The binder covered a long, mostly helical face of prefoldin subunit beta. This surface was rich in glutamine and glutamate, with leucine, isoleucine and methionine side chains set among them. The starting binder, an 89-residue miniprotein, laid two helices along it.

Target sequence: MAENEEIQKEIIRLQNFERQMQAVMMQKQQIQVQLGEIGLALEELGKANEEEEVYKTIGNVMIKSSAKDAKSELEEKKTLMEGRMKTLEEQEGKLRGELQRLQKKLQEEMGSSDEAS

Starting binder: SKKALFWLLFIYFLQQLAQQFEGLLSIFEAMIRIKRKADEDGDEDNDEDGERYKKRFERLAEQFVERLKRFKRNLKFFVRLMRYAFKQD

Predicted complex (target, then binder):
Amino acid sequence: MAENEEIQKEIIRLQNFERQMQAVMMQKQQIQVQLGEIGLALEELGKANEEEEVYKTIGNVMIKSSAKDAKSELEEKKTLMEGRMKTLEEQEGKLRGELQRLQKKLQEEMGSSDEAS
Amino acid sequence: SKKALFWLLFIYFLQQLAQQFEGLLSIFEAMIRIKRKADEDGDEDNDEDGERYKKRFERLAEQFVERLKRFKRNLKFFVRLMRYAFKQD
């Protein structure tokens, strides 16, 4: 009876950690897509000379800019996104450890319950 | 109670299904978007552009496989919890 209540509490904790892990994995995926798009844009800007005029889209409006300014802006954005990705990877690792520990604990409690009967 | 344990396991199973659908659908949508942009860019510098788009597809494919492996592992764990729950009867 007390063992079953503890197992139920641990399953609830498992569900909460899984929800947090899903959120982190989705955020990582979004940033990975953005980094890929930034990489493509930086490669195209590398083909242009620095004074070449380019257009950037802000909402429904296109604003004239230079290849040099656009490249600098994208490189700053890339660095920001890489920093955020590193933080998310650290959070993912921590959550993975907590999930593995909790699953192992639950499996041991199930085996202990079998022997006790 | 035993009904509470079965309800928690059912909710856990639904959570796994919902999270797997959300994750795989999001990856699929990202692949479609990348494919459309690759087609729109045309053939001006195909070799370098094609290689960059290929790397993006490979990254998403790796995420797809990792989500399936995680789902399979969690289902195996779920089956073990269900067997435990039935032994409590």
């Amino acid at each position: 009876m007390a063992e079953n209540e503890e197992i139920q509490k641990e399953i609830i904790r498992l569900q909460n950690f899984e929800r947090q892990m899903q959120a982190v994995m989705m955020q990582k995926q979004q940033i990975q897509v953005q980094l890929g798009e930034i990489g493509l844009a930086l490669e195209e800007l590398g083909k242009a000379n620095e004074e070449e005029e380019v257009y950037k889209t802000i909402g429904n409006v296109m604003i004239k800019s230079s290849a040099k300014d656009a490249k600098s802006e994208l490189e700053e954005k890339k660095t920001l996104m890489e920093g955020r990705m590193k933080t998310l990877e650290e959070q993912e690792g921590k959550l993975r450890g907590e999930l593995q520990r909790l699953q192992k604990k639950l499996q041991e409690e199930m085996g202990s319950s079998d022997e006790a009967s | 109670s035993k009904k509470a344990l079965f309800w928690l396991l059912f909710i856990y199973f639904l959570q796994q299904l919902a999270q797997q659908f959300e994750g795989l659908l999001s990856i699929f949508e990202a692949m479609i978007r990348i494919k459309r942009k690759a087609d729109e860019d045309g053939d001006e510098d195909n070799d370098e552009d094609g290689e960059r788009y290929k790397k993006r597809f490979e990254r998403l494919a790796e995420q797809f496989v990792e989500r399936l492996k995680r789902f399979k592992r969690n289902l195996k764990f779920f089956v073990r919890l269900m067997r435990y729950a039935f032994k409590q009867d």

The structures and outcomes described here were predicted by computer, and binding was never measured. Each variant was compared with the parent sequence, meaning the best design up to that point. All replacements were in the binder.

## Variant 1: I11R, L81V

Binder I11 grazed target Q15, and binder L81 rested on target M110. Making the replacements I11R and L81V was predicted to weaken binding greatly. No reliable complex emerged. A new charge or a shortened hydrophobic side chain could have been responsible.

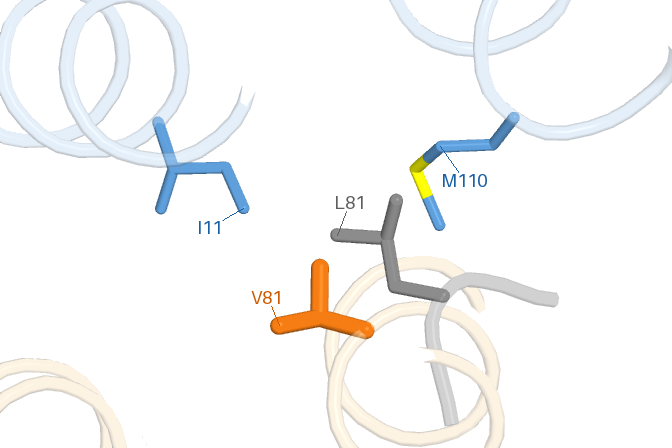
L81V beside target I11 and M110, with the old side chain gray, the new one orange and target residues blue. The close-ups each come from a single predicted structure, whose polar contacts are dashed; the text follows the consensus of the predictions, so the two can differ.

## Variant 2: D49T, K87H, Q88E

Binder D49 lay near the like charge of target E44, while binder K87 and Q88 made a salt bridge to target D114 and a hydrogen bond to target N4, respectively. In a phrase, the prediction for D49T, K87H and Q88E was much worse. Binder T49 gained a backbone hydrogen bond with target E43, but both tail contacts vanished, perhaps outweighing the relief of repulsion.

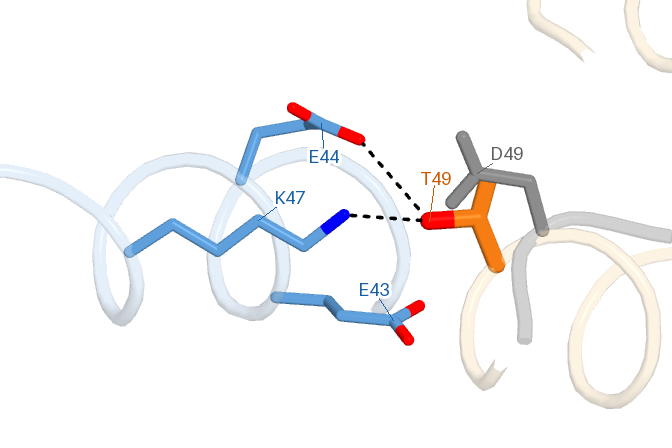
D49T beside target E43, E44 and K47.

## Variant 3: D45Q, R52Q, L81K

Binder D45 had no lasting contact, R52 lay on target L40 and paired with target E43 and E44, and binder L81 met target M110. Compared with the parent sequence, D45Q, R52Q and L81K gave far looser predicted binding. The binder could not be placed with confidence. Lysine may have suited the methionine surface poorly, though its effect was not isolated.

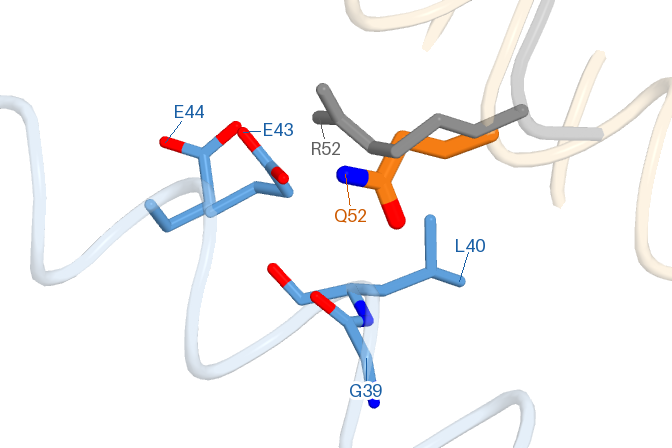
R52Q, laid onto the parent's pose, beside target G39, L40, E43 and E44.

## Variant 4: L8Q, R56F, R80D

Binder L8 lay against target Q8 and I12, binder R56 covered target G36 and L40, and binder R80 brushed target Q107 and M110. Introducing L8Q, R56F and R80D was expected to make binding much weaker. The new glutamine met target Q8 and I11, the phenylalanine target G36 and G39, and the aspartate only skimmed target Q107. Reduced hydrophobic contact on the first helix may have contributed.

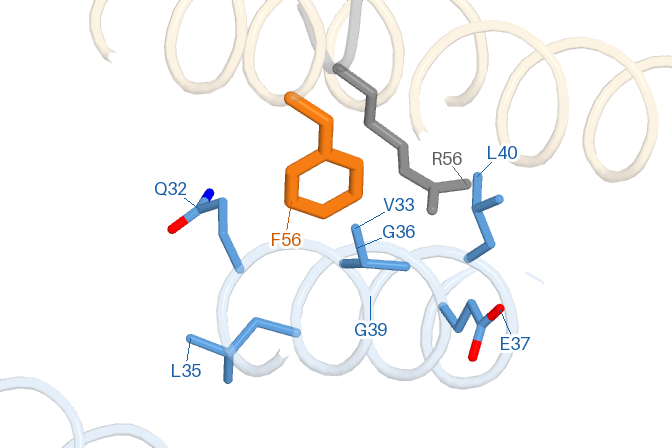
R56F among target residues including G36, G39 and L40.

## Variant 5: L8I, L81W, Q88R

Binder L8, L81 and Q88 touched target I12, M110 and N4, respectively. In a word, the forecast for L8I, L81W and Q88R was worse. The tryptophan reached target I11 as well as M110, but the binder shifted and its positions 8 and 88 disengaged. The larger ring may have needed room that the old arrangement lacked.

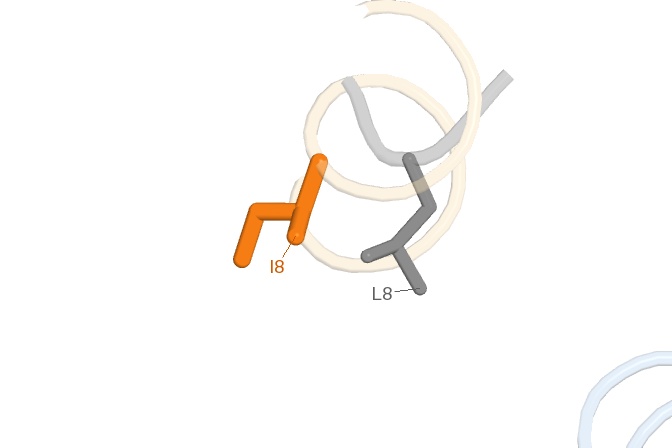
L8I, with the old binder laid onto the new pose and no target residue near enough to draw.

## Variant 6: R56T, R59L, R70N

Binder R56 covered target G36 and L40, and binder R59 grazed target Q32. Binder R70 lay across target M21 and M25 and formed a salt bridge with target E18. Against the parent sequence, R56T, R59L and R70N produced much looser modelled binding. All the new side chains made only glancing contact. Asparagine probably could not replace arginine's combination of an aliphatic stem and a charged tip.

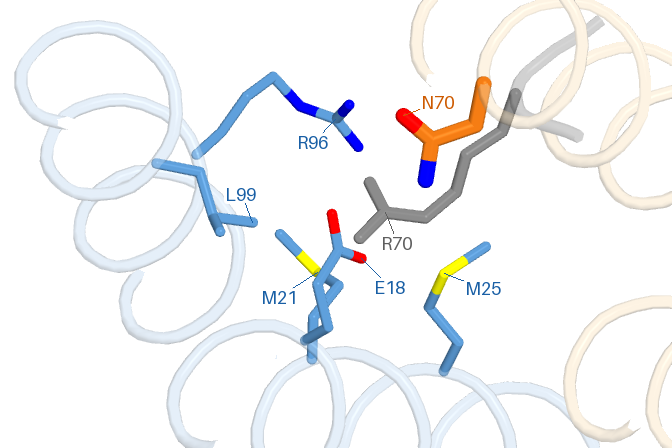
R70N near target E18, M21, M25 and R96.

## Variant 7: I27V, R59A

Binder I27 and R59 lightly touched target Q29 and Q32, respectively. Trimming them with I27V and R59A was predicted to weaken binding sharply. Both light contacts persisted, although binder L8 left target Q8 and I12. The local contacts did not explain so large an effect.

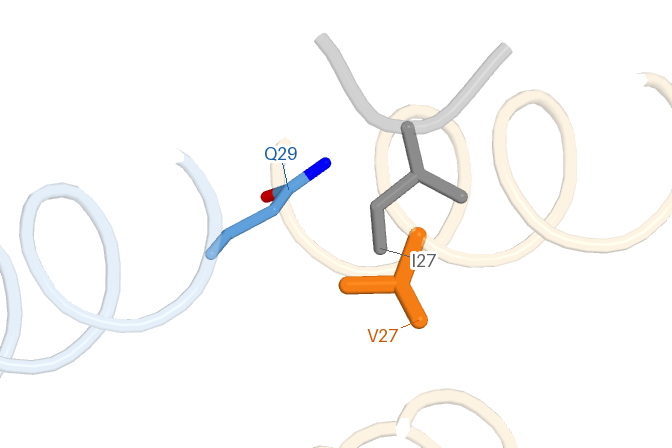
I27V beside target Q29.

## Variant 8: R33H, L81F

Binder R33 skimmed target V33 and E37, and binder L81 rested on target M110. The computed verdict on R33H and L81F was much worse. The histidine made no lasting contact, and the phenylalanine met target I11 instead of M110 as the binder shifted. As with tryptophan, an aromatic ring at binder position 81 may have disturbed the fit.

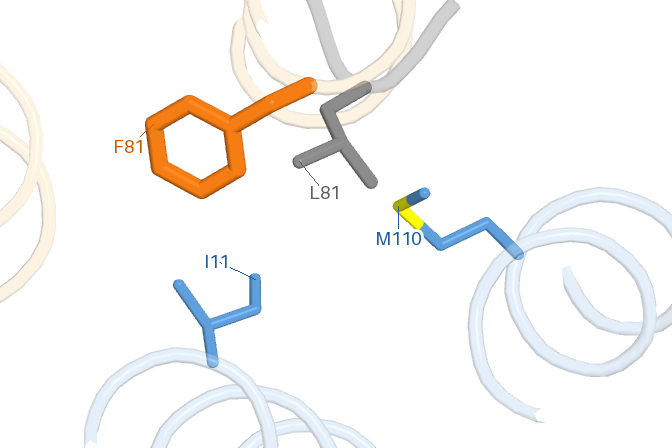
L81F beside target I11 and M110.

## Variant 9: A4P, L5Y

Binder A4 brushed target Q8, and binder L5 brushed target I7, Q8 and I11. Relative to the parent sequence, A4P and L5Y gave far looser predicted binding. Yet both made fuller contact, proline with target N4 and Q8, tyrosine with target I7, I11 and M110. Binder S1 and Q15 lost hydrogen bonds, suggesting that added bulk or proline's rigid backbone had unsettled the first helix.

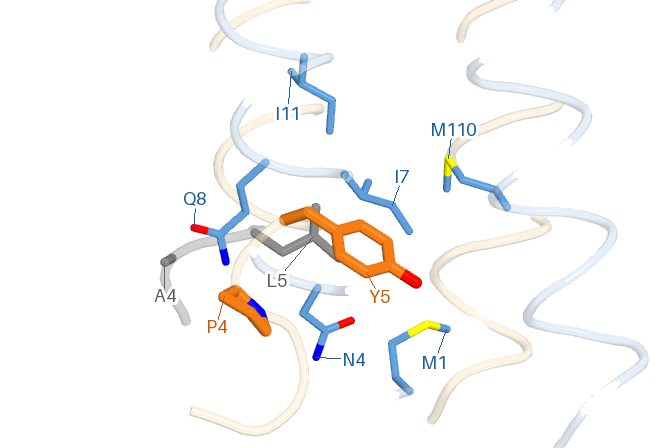
A4P and L5Y near target N4, I7, Q8, I11 and M110.

## Variant 10: R33E, K37N, R80M

Binder R33 grazed target E37, binder K37 formed a salt bridge with it, and binder R80 skimmed target Q107 and M110. Adding R33E, K37N and R80M was expected to leave binding about the same, and the parent sequence was retained. The bridge disappeared, while the methionine settled against target Q107 and M110. Either the bridge mattered little or the new packing offset its loss.

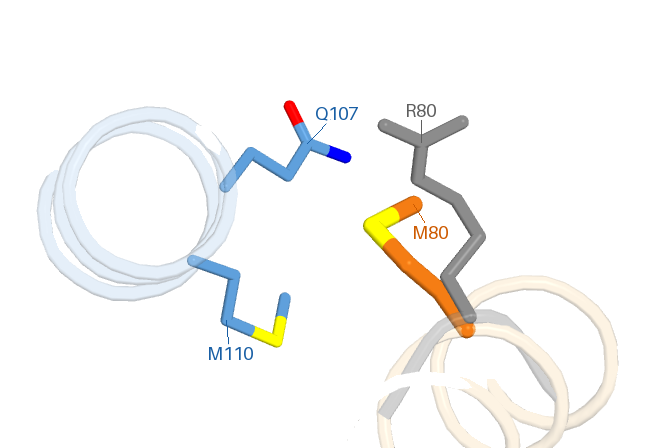
R80M beside target Q107 and M110.

## Variant 11: L8E, E22K, R52V

Binder L8 met target Q8 and I12, binder E22 hydrogen-bonded to target Q22, and binder R52 engaged target L40, E43 and E44. Summed up, the prediction for L8E, E22K and R52V was far worse. The valine lay against target G39 and L40, but neither new charged residue held a contact, and the binder moved. Glutamate was plausibly a poor partner for the isoleucine that leucine had covered.

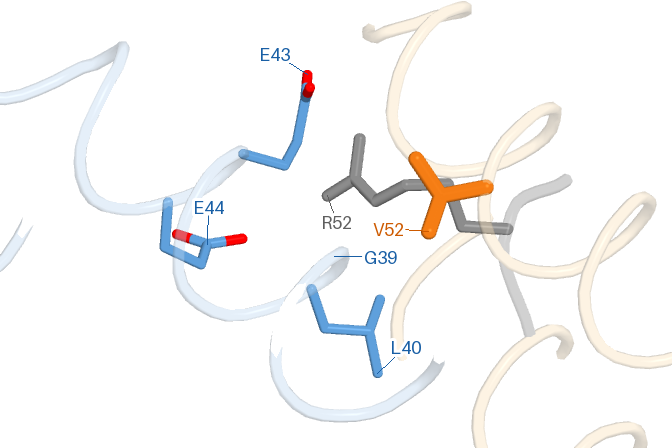
R52V beside target G39, L40, E43 and E44.

## Variant 12: E22Y, R56E, L81W

Binder E22 touched target Q22 and M26, binder R56 target G36 and L40, and binder L81 target M110. Set against the parent sequence, E22Y, R56E and L81W produced much looser computed binding. No dependable arrangement was found. Every variant altering binder L81 had fared poorly, hinting at a preference for leucine, although it was never replaced alone.

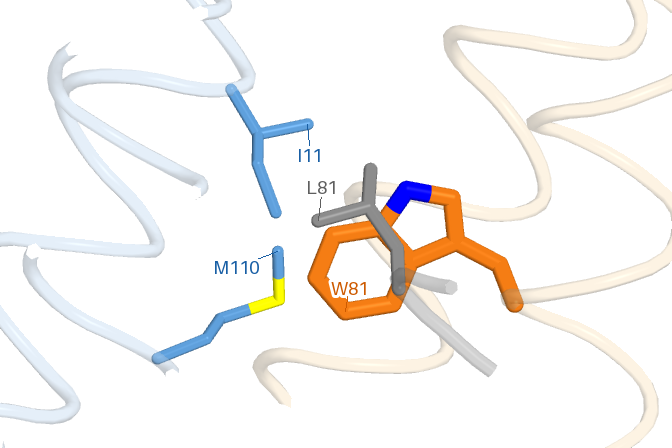
L81W, laid onto the parent's pose, beside target I11 and M110.

## Variant 13: F13Y, R52V, E66A

Binder F13 and E66 had no stable contacts, whereas binder R52 paired with target E43 and E44 close to the like charge of target K47. Introducing F13Y, R52V and E66A was predicted to tighten binding, and this variant became the parent sequence.

In a shifted pose, the tyrosine lay against target L14 and E18 and hydrogen-bonded to target E18 and Q103. The valine kept contact with target L40 and E43, and the alanine grazed target M25 and E92. Binder L8 left target Q8 and I12, while binder K2 engaged target E3, I7 and E109. Tyrosine's hydroxyl, which phenylalanine lacks, offered a plausible but untested explanation. Since R52V also appeared in variant 11, it evidently did not decide the outcome alone.

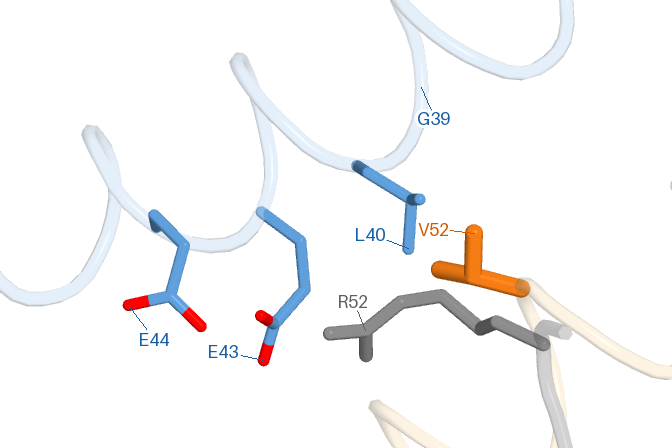
R52V with target G39, L40, E43 and E44.

## Variant 14: Y12R, R56Q, R67E

Binder Y12 now rested on target Q15, and binder R56 on target G36 and L40. Binder R67 hydrogen-bonded to target Q29 and the backbone of target M25. The modelled verdict on Y12R, R56Q and R67E was much worse. The new arginine only brushed target Q15, and the glutamine retained target G36. The glutamate still touched target M25 but lost the hydrogen bonds, probably because a carboxylate cannot donate them.

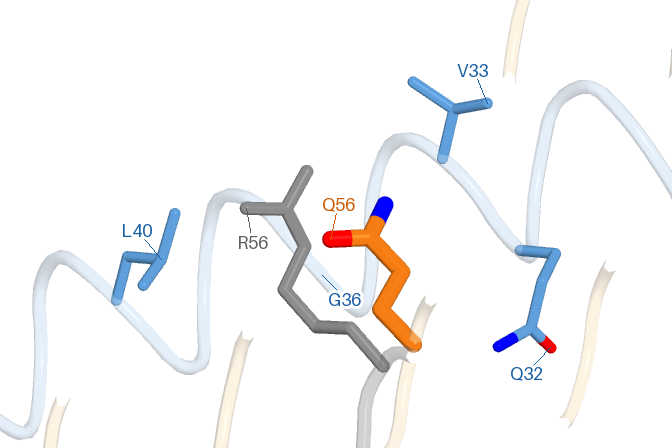
R56Q near target Q32, V33, G36 and L40.

## Variant 15: Y12M, Y13H, Y53L

Binder Y12 lay on target Q15, binder Y13 bridged target E18 and Q103, and binder Y53 covered target L40. Compared with the parent sequence, Y12M, Y13H and Y53L yielded far looser predicted binding. The complex could not be modelled reliably. Broad ring surfaces had been given up, and histidine may have been too short to reproduce tyrosine's hydrogen bonds.

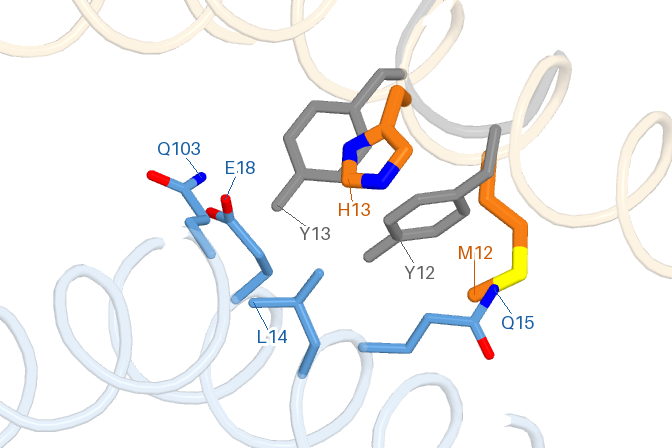
Y12M and Y13H, laid onto the parent's pose, near target L14, Q15, E18 and Q103.

## Variant 16: Y12F, R56M

Binder Y12 contacted target Q15, and binder R56 contacted target G36 and L40. Adding Y12F and R56M was expected to make binding tighter, and both were carried into the parent sequence.

The phenylalanine spread across target Q15, E18 and R19, and binder Q16 and Q20 also engaged target E18. The methionine touched only target G36, as glutamine had in variant 14. The gain therefore seemed more likely to come from the ring settling on the stems of polar side chains, though the replacements were not separated.

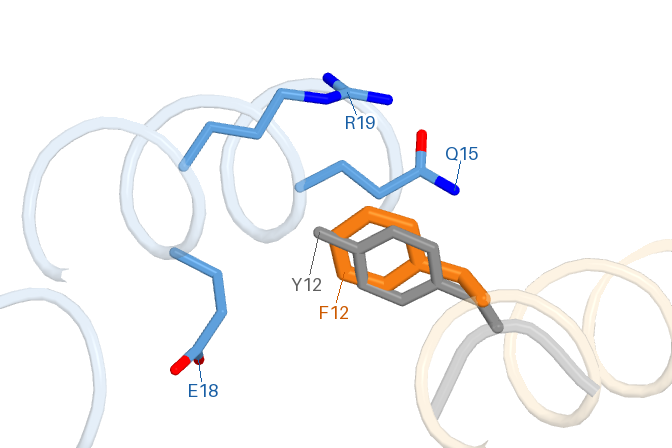
Y12F beside target Q15, E18 and R19.

## Variant 17: G23Y, F77K

Binder G23 had no lasting contact, while binder F77 nestled among target L14, Q103, L106 and Q107. In brief, the prediction for G23Y and F77K was far worse. No trustworthy placement remained. Burying a charge among leucines was a likely cost, but tyrosine's bulk could also have interfered.

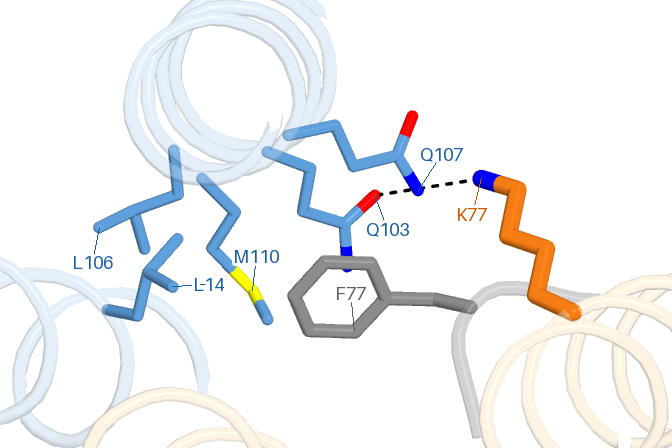
F77K among target L14, Q103, L106, Q107 and M110.

## Variant 18: E48G, Q63L

Binder E48 sat near the like charge of target E43, and binder Q63 made backbone hydrogen bonds with target K28 and Q29. Relative to the parent sequence, E48G and Q63L gave roughly equivalent predicted binding and were not kept. Glycine removed the repulsion, and leucine lay against target K28, Q29 and Q32. These gains may have balanced the lost hydrogen bonds.

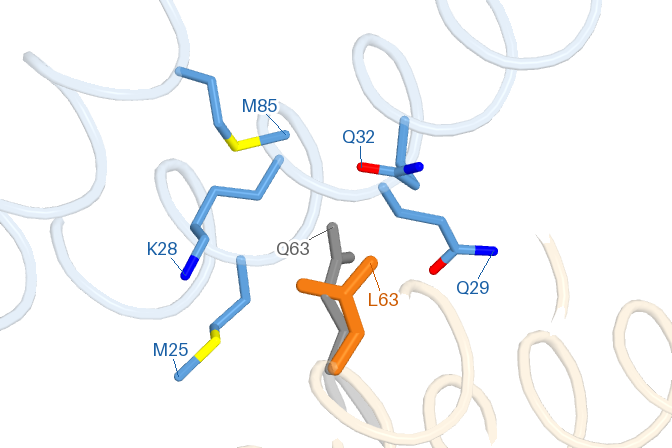
Q63L near target K28, Q29 and Q32.

## Variant 19: R59A, R80K

Binder R59 rested on target Q32, and binder R80 on target M110. Making R59A and R80K was predicted to leave binding essentially unchanged, so the parent sequence stood. Alanine still reached target Q32, and lysine moved to target Q107. Neither site seemed to need arginine, which cast suspicion on I27V in variant 7, although that variant had a different parent.

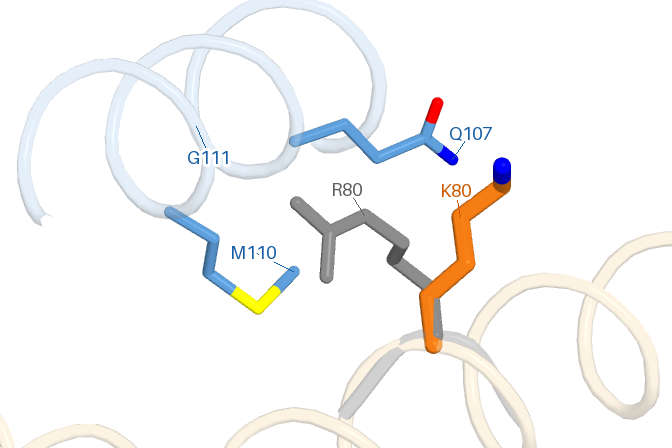
R80K near target Q107, M110 and G111.

## What the predictions favored

The best design overall was variant 16, which carried Y12F, F13Y, R52V, R56M and E66A. It was predicted to bind better than the starting design, through a confidently modelled interface.

Final binder: SKKALFWLLFIFYLQQLAQQFEGLLSIFEAMIRIKRKADEDGDEDNDEDGEVYKKMFERLAEQFVARLKRFKRNLKFFVRLMRYAFKQD

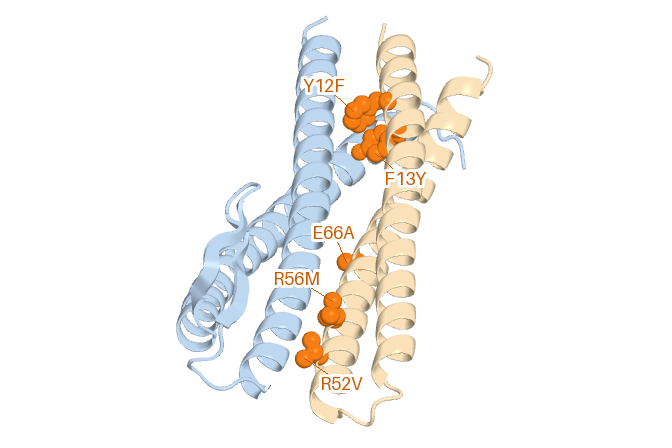
The final complex, with the target pale blue, the binder pale orange and the side chains that differ from the start as orange spheres.

The predictions favored aromatic rings around target L14 to R19. Binder F12 covered side-chain stems there, Y13 added hydrogen bonds to target E18 and Q103, and binder F77 sat against target L14 and L106. Long hydrogen-bond donors appeared to suit the middle of the face, with binder R70 at target E18 and Q22 and binder R67 at target M25 and Q29. Uncharged side chains at binder positions 52, 53 and 56 served the stretch from target G36 to L40, and leucine at binder position 81 suited target M110.

Binder positions 59, 63 and 80 tolerated some change, and salt bridges from binder positions 37 and 52 appeared dispensable. The predictions argued against charge at binder position 77, departures from leucine at 81, shortening R70, reversing the charge of R67, and giving up the six-membered rings at 12, 13 and 53. Because the replacements always came in groups, each of these preferences remained an inference.